Side-chain replacements in a minibinder against inosine-5'-monophosphate dehydrogenase

The target was inosine-5'-monophosphate dehydrogenase, an enzyme of guanine nucleotide synthesis. The sequence used may represent a single domain of it.

Target sequence: MKTVAQLLKLKDQKNQEVHQIKPDHMVLEALMKMAEKNVGALLVVENDEVLGIISERDYARKLVLHGRSSVGTPVRDIMVSPVITVNTHQTVDTCLGIMSDKRLRHLPVVEDGKLIGLLSIGDLVKEAIAEQAELIRQLEQYIRGE

The binder was a 68-residue protein with three helices.

Starting sequence: WTEKFKRVLRLLEEILNGEGGNPEDQEKEAMKILKELMKFGDDEFTDEDVEILLQQRRILSKVLKKKQ

Structure prediction before any mutation:
Amino acid sequence: MKTVAQLLKLKDQKNQEVHQIKPDHMVLEALMKMAEKNVGALLVVENDEVLGIISERDYARKLVLHGRSSVGTPVRDIMVSPVITVNTHQTVDTCLGIMSDKRLRHLPVVEDGKLIGLLSIGDLVKEAIAEQAELIRQLEQYIRGE
Amino acid sequence: WTEKFKRVLRLLEEILNGEGGNPEDQEKEAMKILKELMKFGDDEFTDEDVEILLQQRRILSKVLKKKQ
């Protein structure tokens, strides 16, 4: 079973910065940064503290459906808070369990107080599916090679 | 998408129990479905999909640990 550390190595084919925004910035600024950086979520950070996560899903569910303006709504008003984090030693399956139990779609990775990365549910599911394919192949070989 | 996850779980259970036919054919079908699942976007996964996937992985992990 892969750990968070191993997944981050496979995912990070380049050194990618974990993209951030301040809680006082407006939702429009967050959306523009997500589009510019081609990401679906940003960490909300102030004074080196992770305060929350804002995502395109939060925009759609919290602003668009309620007719609120992205220009006049600060990020803090729609971000997911408080933040649940994971460390690099936890497994993909543990992280998936946390996401399912807590209904989360993103998990910041923090190690020794330092932000290392951000995992999405898609990152974790796709890695689990890739491992699943290999495990099923091994099972079929085990059964056939009796 | 949820139905596809459920089908892979059912195929795995059939292979382990020796049911449902030829395990090579069942393995090939499961692999085909898994490849289809790799194509979808992050927002398409539900909590139920995650639970089904975790159940599949628990089953496989138990069987493969016994190979030791």

Most of the site lay along a helical stretch of the target from Ile121 to Arg144, where hydrophobic residues such as Val125, Ile129, Ile136 and Leu139 sat among polar and charged ones. Another helix, carrying Asp93, Leu96, Met99 and Ser100, and the loop from Arg103 to Arg105 supplied much of the rest.

All structures and binding outcomes here were estimated by computation, and none was measured. Each variant was compared with its parent, the best design up to that point.

The L53P variant, altered in the binder's third helix, was expected to be a weaker binder than the starting design. Leu53 had rested against the target's Val125, Ala128 and Ile129, whereas the proline variant could not be placed on the target with confidence. Proline lacks both leucine's reach and the backbone hydrogen a helix needs, so it probably disturbed packing and helix together.

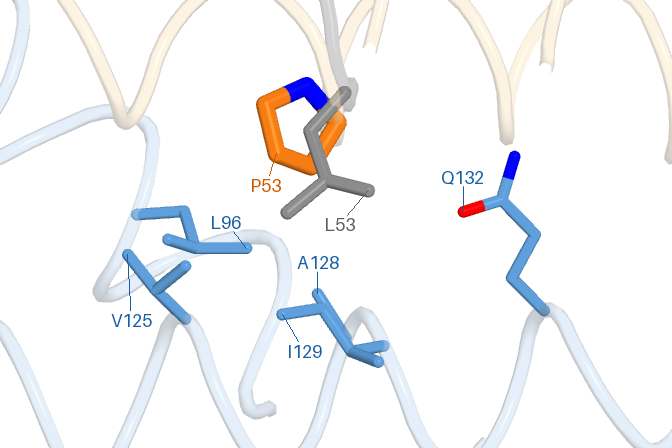
L53P is shown with the old side chain in gray, the new one in orange, and target residues including Val125, Ala128 and Ile129 in blue. Each close-up shows one of several predicted models, with close polar atoms joined by dashes; the text follows the consensus of the predictions, so the two can differ.

E44Y, in the loop before the third helix, was also expected to give a weaker binder. Glu44 had only grazed the target's Arg105, and no reliable complex emerged with tyrosine. Losing a negative charge near an arginine may have mattered, but so slight a contact did not settle the cause.

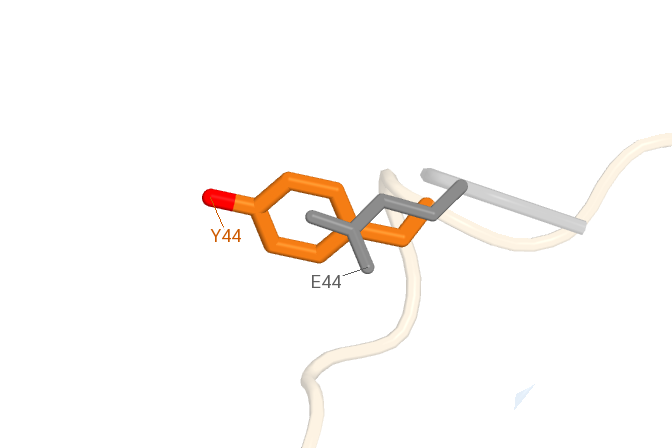
The E44Y replacement is shown, with no target residue near enough to be drawn.

With E24H, in the second helix, predicted binding stayed about the same. Glu24 had formed a salt bridge with the target's Arg144 while lying near the like charge of Glu140, and histidine made little contact with either. An attraction and a repulsion may have been removed together. The replacement was not kept.

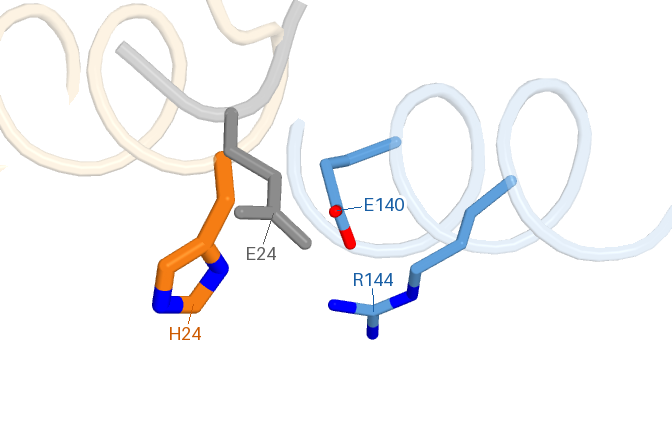
E24H is shown beside the target's Glu140 and Arg144.

A weaker binder was expected from R57E, in the third helix. The binder's Arg57 had made salt bridges with the target's Asp93 and Glu131 and a hydrogen bond to the backbone of Ala128. The variant had no dependable modelled position on the target. Glutamate would put a negative charge between acidic side chains, probably turning attraction into repulsion.

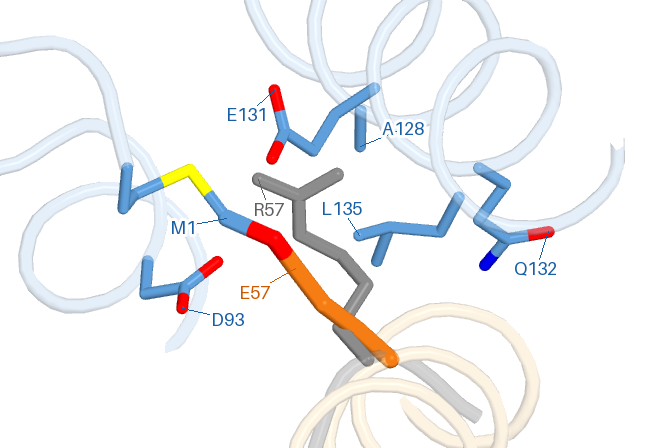
R57E is shown among target residues including Asp93, Ala128 and Glu131.

D47F, near the start of the third helix, was expected to make a stronger binder and became the parent. Asp47 had scarcely reached the target, while phenylalanine packed against its Met99, Arg103, Leu104, Arg105 and Ile121. The binder's Asp42 also gained a hydrogen bond to the backbone of target Gly122. Nearby arginines might seem to call for an acid, but their long aliphatic stems can also line a hydrophobic pocket, which the ring appeared to fill.

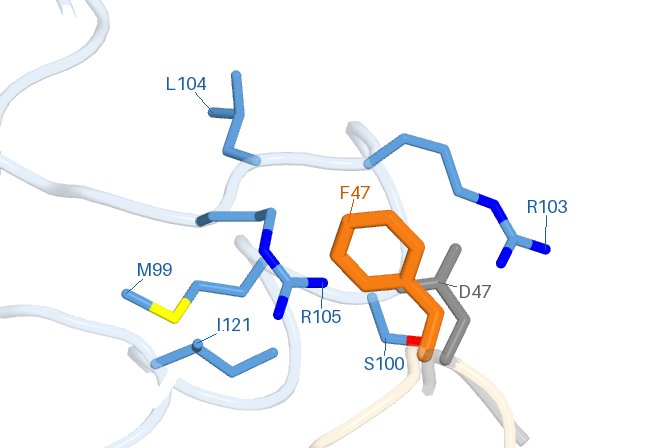
D47F is shown with target residues including Met99, Arg103, Leu104, Arg105 and Ile121.

The loop replacement F45I was expected to produce a much stronger binder, and it was carried forward with D47F. Phe45 had lain against the target's Gly122, Val125 and Lys126. Isoleucine packed against Ile121 and Val125 and retained the backbone hydrogen bond to Arg105. Meanwhile the binder's Phe40 gave up a backbone hydrogen bond to target Lys126 and settled onto Gly122, Val125 and Lys126. The smaller side chain seemed to make room for its neighbor, so the benefit may have come from a better fit of the whole loop.

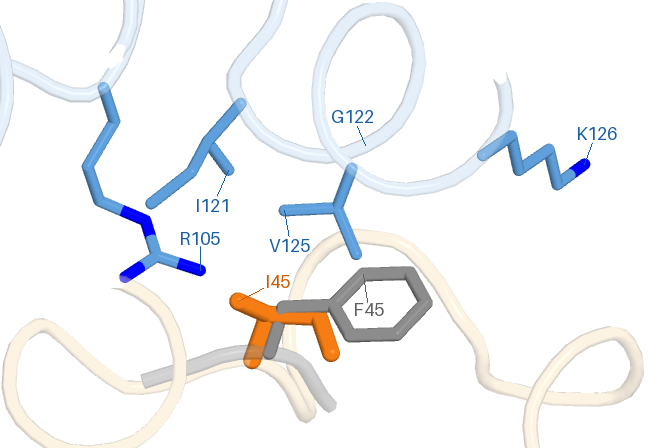
F45I is shown with the target's Arg105, Ile121, Gly122, Val125 and Lys126.

E24T left expected binding essentially unchanged, and the parent stayed. In this parent, Glu24 sat near the like charge of target Glu140 with no salt bridge. Threonine only brushed Glu140 and Ile143, while the binder's Lys28 came against Glu140. Position 24 appeared to contribute little in either form.

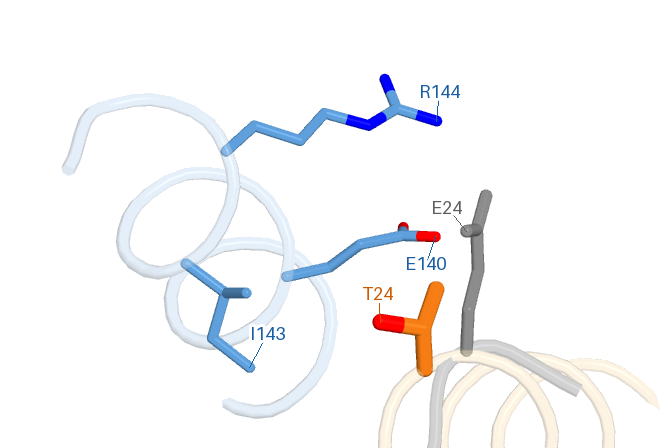
E24T is shown near the target's Glu140, Ile143 and Arg144.

In the first helix, L12T was expected to yield a weaker binder. Leu12 had lightly touched the target's Gln132 and Ile136, and threonine was similarly marginal near Ile136 and Leu139. Elsewhere, the binder's Phe5 and Phe40 lost their packing against target Ile129 and binder Met31 left target Ile136, although Trp1 and Leu16 of the binder gained contacts. Leucine may have supported the helical bundle in a way that small, polar threonine could not.

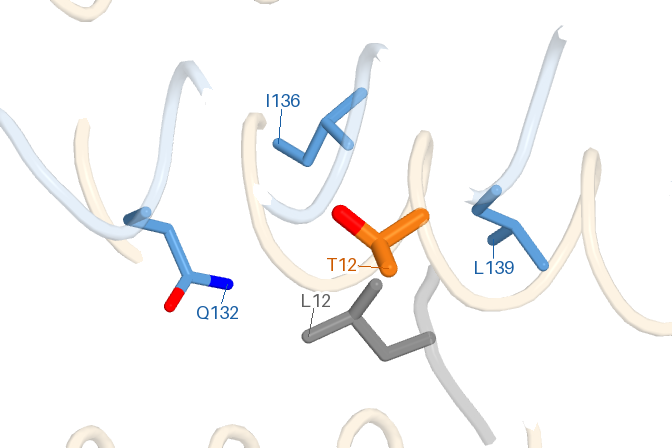
L12T is shown with the target's Gln132, Ile136 and Leu139.

The V50K variant, changed in the third helix, was expected to be a far weaker binder. Val50 had nestled against the target's Leu96 and Ile121, and with lysine the bound arrangement became uncertain. Forcing a long, charged side chain into a compact hydrophobic contact probably carried costs in both crowding and lost hydration.

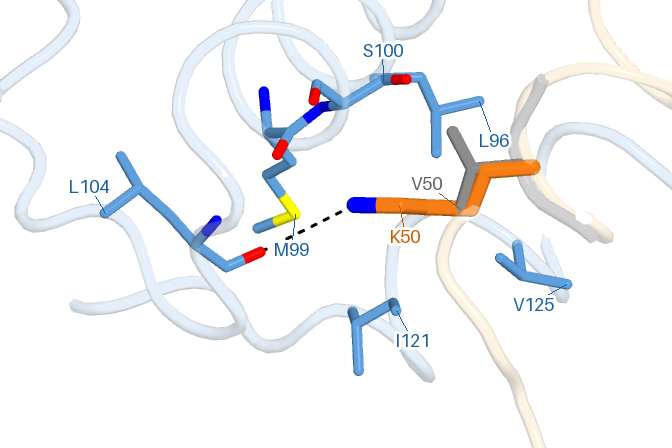
V50K is shown among target residues including Leu96, Met99 and Ile121.

For A30Q, in the second helix, the expectation was a much weaker binder. Both alanine and glutamine made only glancing contact with the target's Ile136, so the position's own contacts did not explain the drop. Along the same helix, Met31, Leu34 and Met38 lost packing against target Ile136, Gln132 and Lys126, respectively, while the first helix gained contacts. The larger side chain may have shifted how the helices sat together.

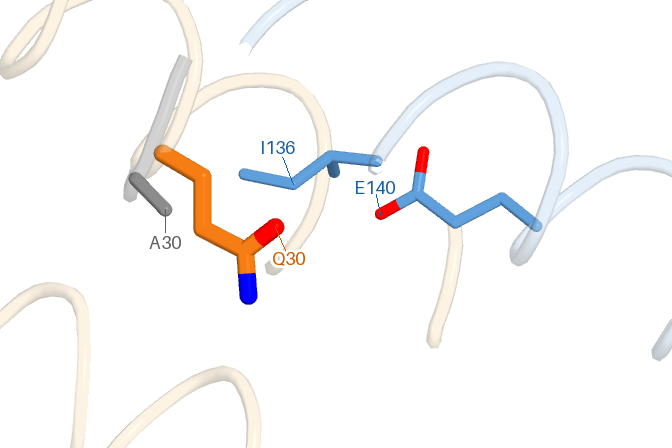
A30Q is shown beside the target's Ile136 and Glu140.

L54V, in the third helix, was expected to give a far weaker binder. Leu54 had packed against the target's Asp93 and Leu96, but valine hardly reached Leu96, and the binder's Arg57 lost its packing against target Gln132. Hydrophobicity alone was apparently insufficient, since valine is shorter than leucine and branches next to the backbone, which suits a helix less well.

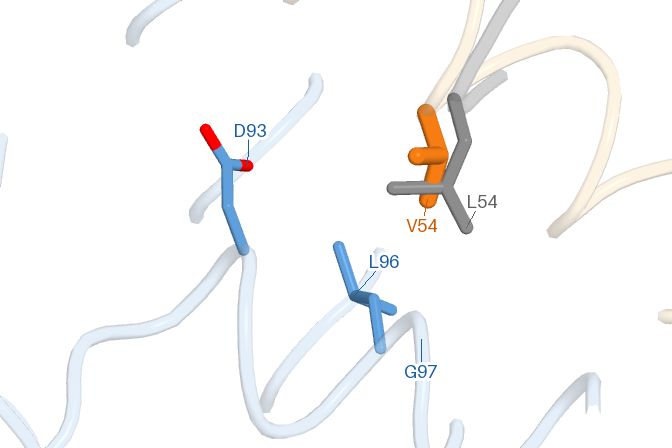
L54V is shown with the target's Asp93, Leu96 and Gly97.

At the end of the third helix, K67Y was expected to make a stronger binder, and it joined D47F and F45I in the parent. Lys67 had lain against the target's Leu139 and Tyr142, with a backbone hydrogen bond to the latter. Tyrosine lacked that bond but extended the packing to Ile143. The binder's Leu64 and Gln68 also closed onto target Tyr142, with Gln68 adding a hydrogen bond. A broad ring probably covered this hydrophobic patch better than a flexible lysine.

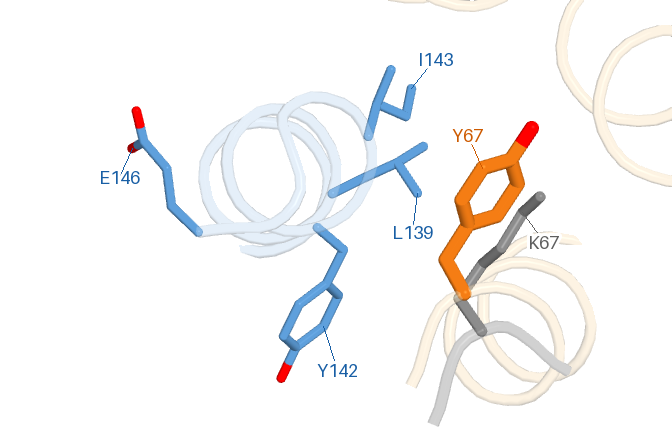
K67Y is shown with the target's Leu139, Tyr142, Ile143 and Glu146.

M38E, late in the second helix, was expected to bind about as well as the parent and was not adopted. Met38 had packed against the target's Lys126 and Ile129, whereas glutamate merely skimmed Ile129 and formed no salt bridge with the lysine. The methionine's packing therefore seemed dispensable.

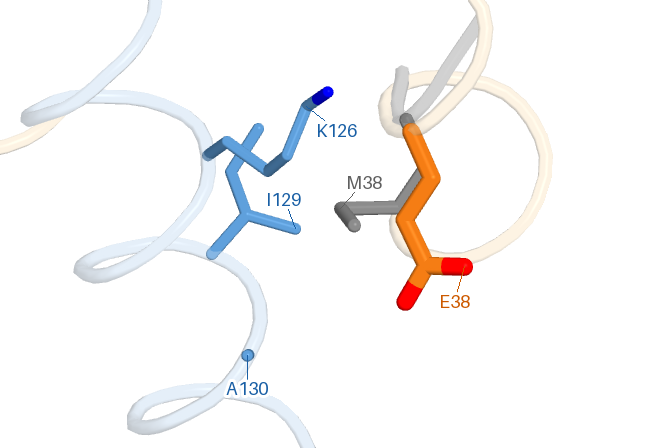
M38E is shown near the target's Lys126, Ile129 and Ala130.

A much weaker binder was expected from E27H, also in the second helix. Glu27 had rested against the target's Glu140 despite their like charges. Histidine packed against Glu140 and Ile136 and hydrogen bonded to the Ile136 backbone. The binder's Met31 lost contact with target Arg137, and binder Glu24 came near target Glu140, but these shifts did not clearly account for so large a loss. New contacts at the replaced position were thus a poor guide to the outcome.

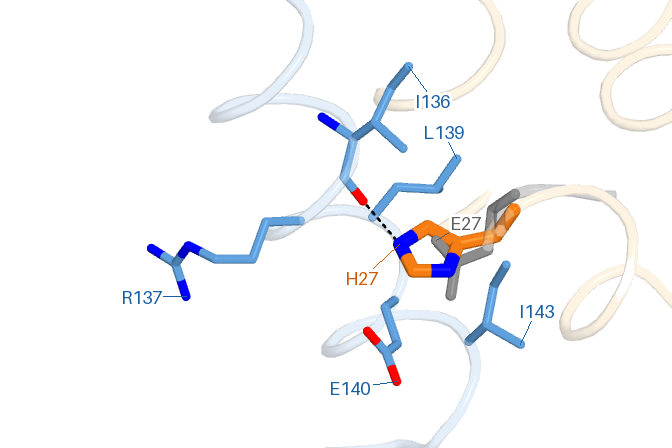
E27H is shown among target residues including Ile136, Arg137 and Glu140.

L64I, in the third helix, made no appreciable difference to predicted binding, so leucine stayed. Leu64 had touched the target's Leu135, Leu139 and Tyr142. Isoleucine retained only Leu135, and the binder's Gln68 lost its hydrogen bond to target Tyr142. This position seemed to tolerate a hydrophobic side chain of the same size but a different shape.

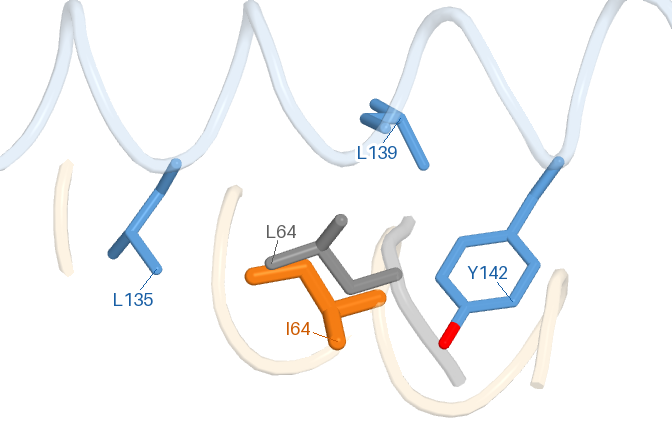
L64I is shown with the target's Leu135, Leu139 and Tyr142.

The E24A variant was expected to be neither a stronger nor a weaker binder, and it was set aside. Glu24 now only grazed the target's Ile143 and Arg144, and alanine grazed Ile143 alone. Together with the histidine and threonine variants, this suggested a rim position where side-chain identity mattered little.

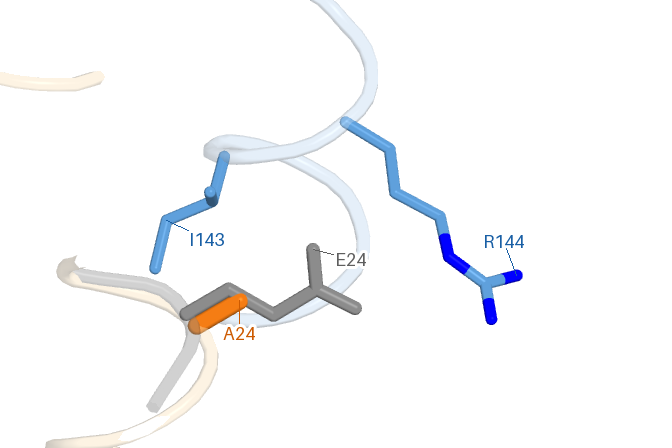
E24A is shown beside the target's Ile143 and Arg144.

L37M, in the second helix, was expected to produce a far weaker binder. Leu37 had made little contact with the target's Ile129, while methionine packed against it, so the interface offered no explanation. Possibly the branched leucine supported the binder's own core better than the more flexible methionine.

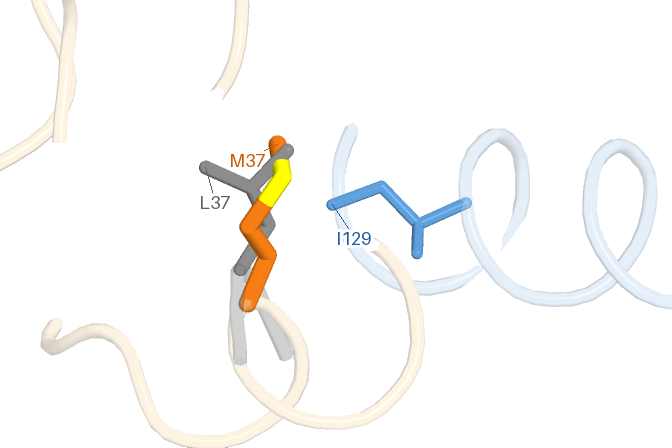
L37M is shown next to the target's Ile129.

With Y67M, a much weaker binder was expected. Tyr67 had spanned the target's Leu139, Tyr142 and Ile143, but methionine held only Tyr142. The binder's Leu64 also lost target Leu139 and Tyr142, and binder Met31 lost target Arg137. Because L64I had shed the same position 64 contacts without a predicted penalty, the missing ring was the likelier cause, in keeping with tyrosine's advantage over lysine.

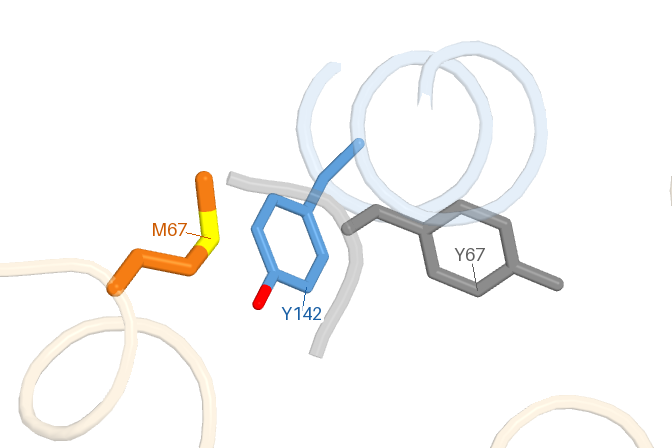
Y67M is shown beside the target's Tyr142, with the old binder laid onto the new pose.

The best design overall combined F45I, D47F and K67Y, and it was expected to be a much stronger binder than the starting design. Its interface was modelled with confidence.

Final sequence: WTEKFKRVLRLLEEILNGEGGNPEDQEKEAMKILKELMKFGDDEITFEDVEILLQQRRILSKVLKKYQ

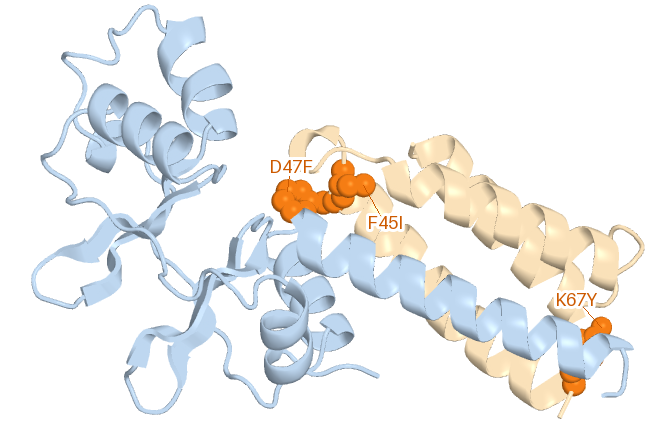
The whole final complex is shown with the target in pale blue, the binder in pale orange, and the side chains that differ from the start as orange spheres.

Taken together, the predictions favored a binder that laid well-fitted hydrophobic side chains along the site, with an aromatic ring toward each end. At one end, binder Phe47 occupied the pocket formed by the target's Met99, Ile121 and Arg103 to Arg105, and isoleucine at binder position 45 appeared to let Phe40 share the neighboring surface. At the other, binder Tyr67 covered target Leu139, Tyr142 and Ile143. Between them, the favored binder residues were a compact valine at 50, leucines at 53 and 54, and an arginine at 57 to pair with the target's Asp93 and Glu131.

The predictions disfavored proline at binder position 53, lysine at 50, a shorter branched side chain at 54, an acid at 57 and flexible chains in place of the ring at 67. They also favored keeping the binder's Leu12, Glu27, Ala30, Leu37 and Glu44, whose importance was not apparent from their target contacts, though each was tested with only one replacement. Positions 24, 38 and 64 accepted the replacements tried with little predicted change.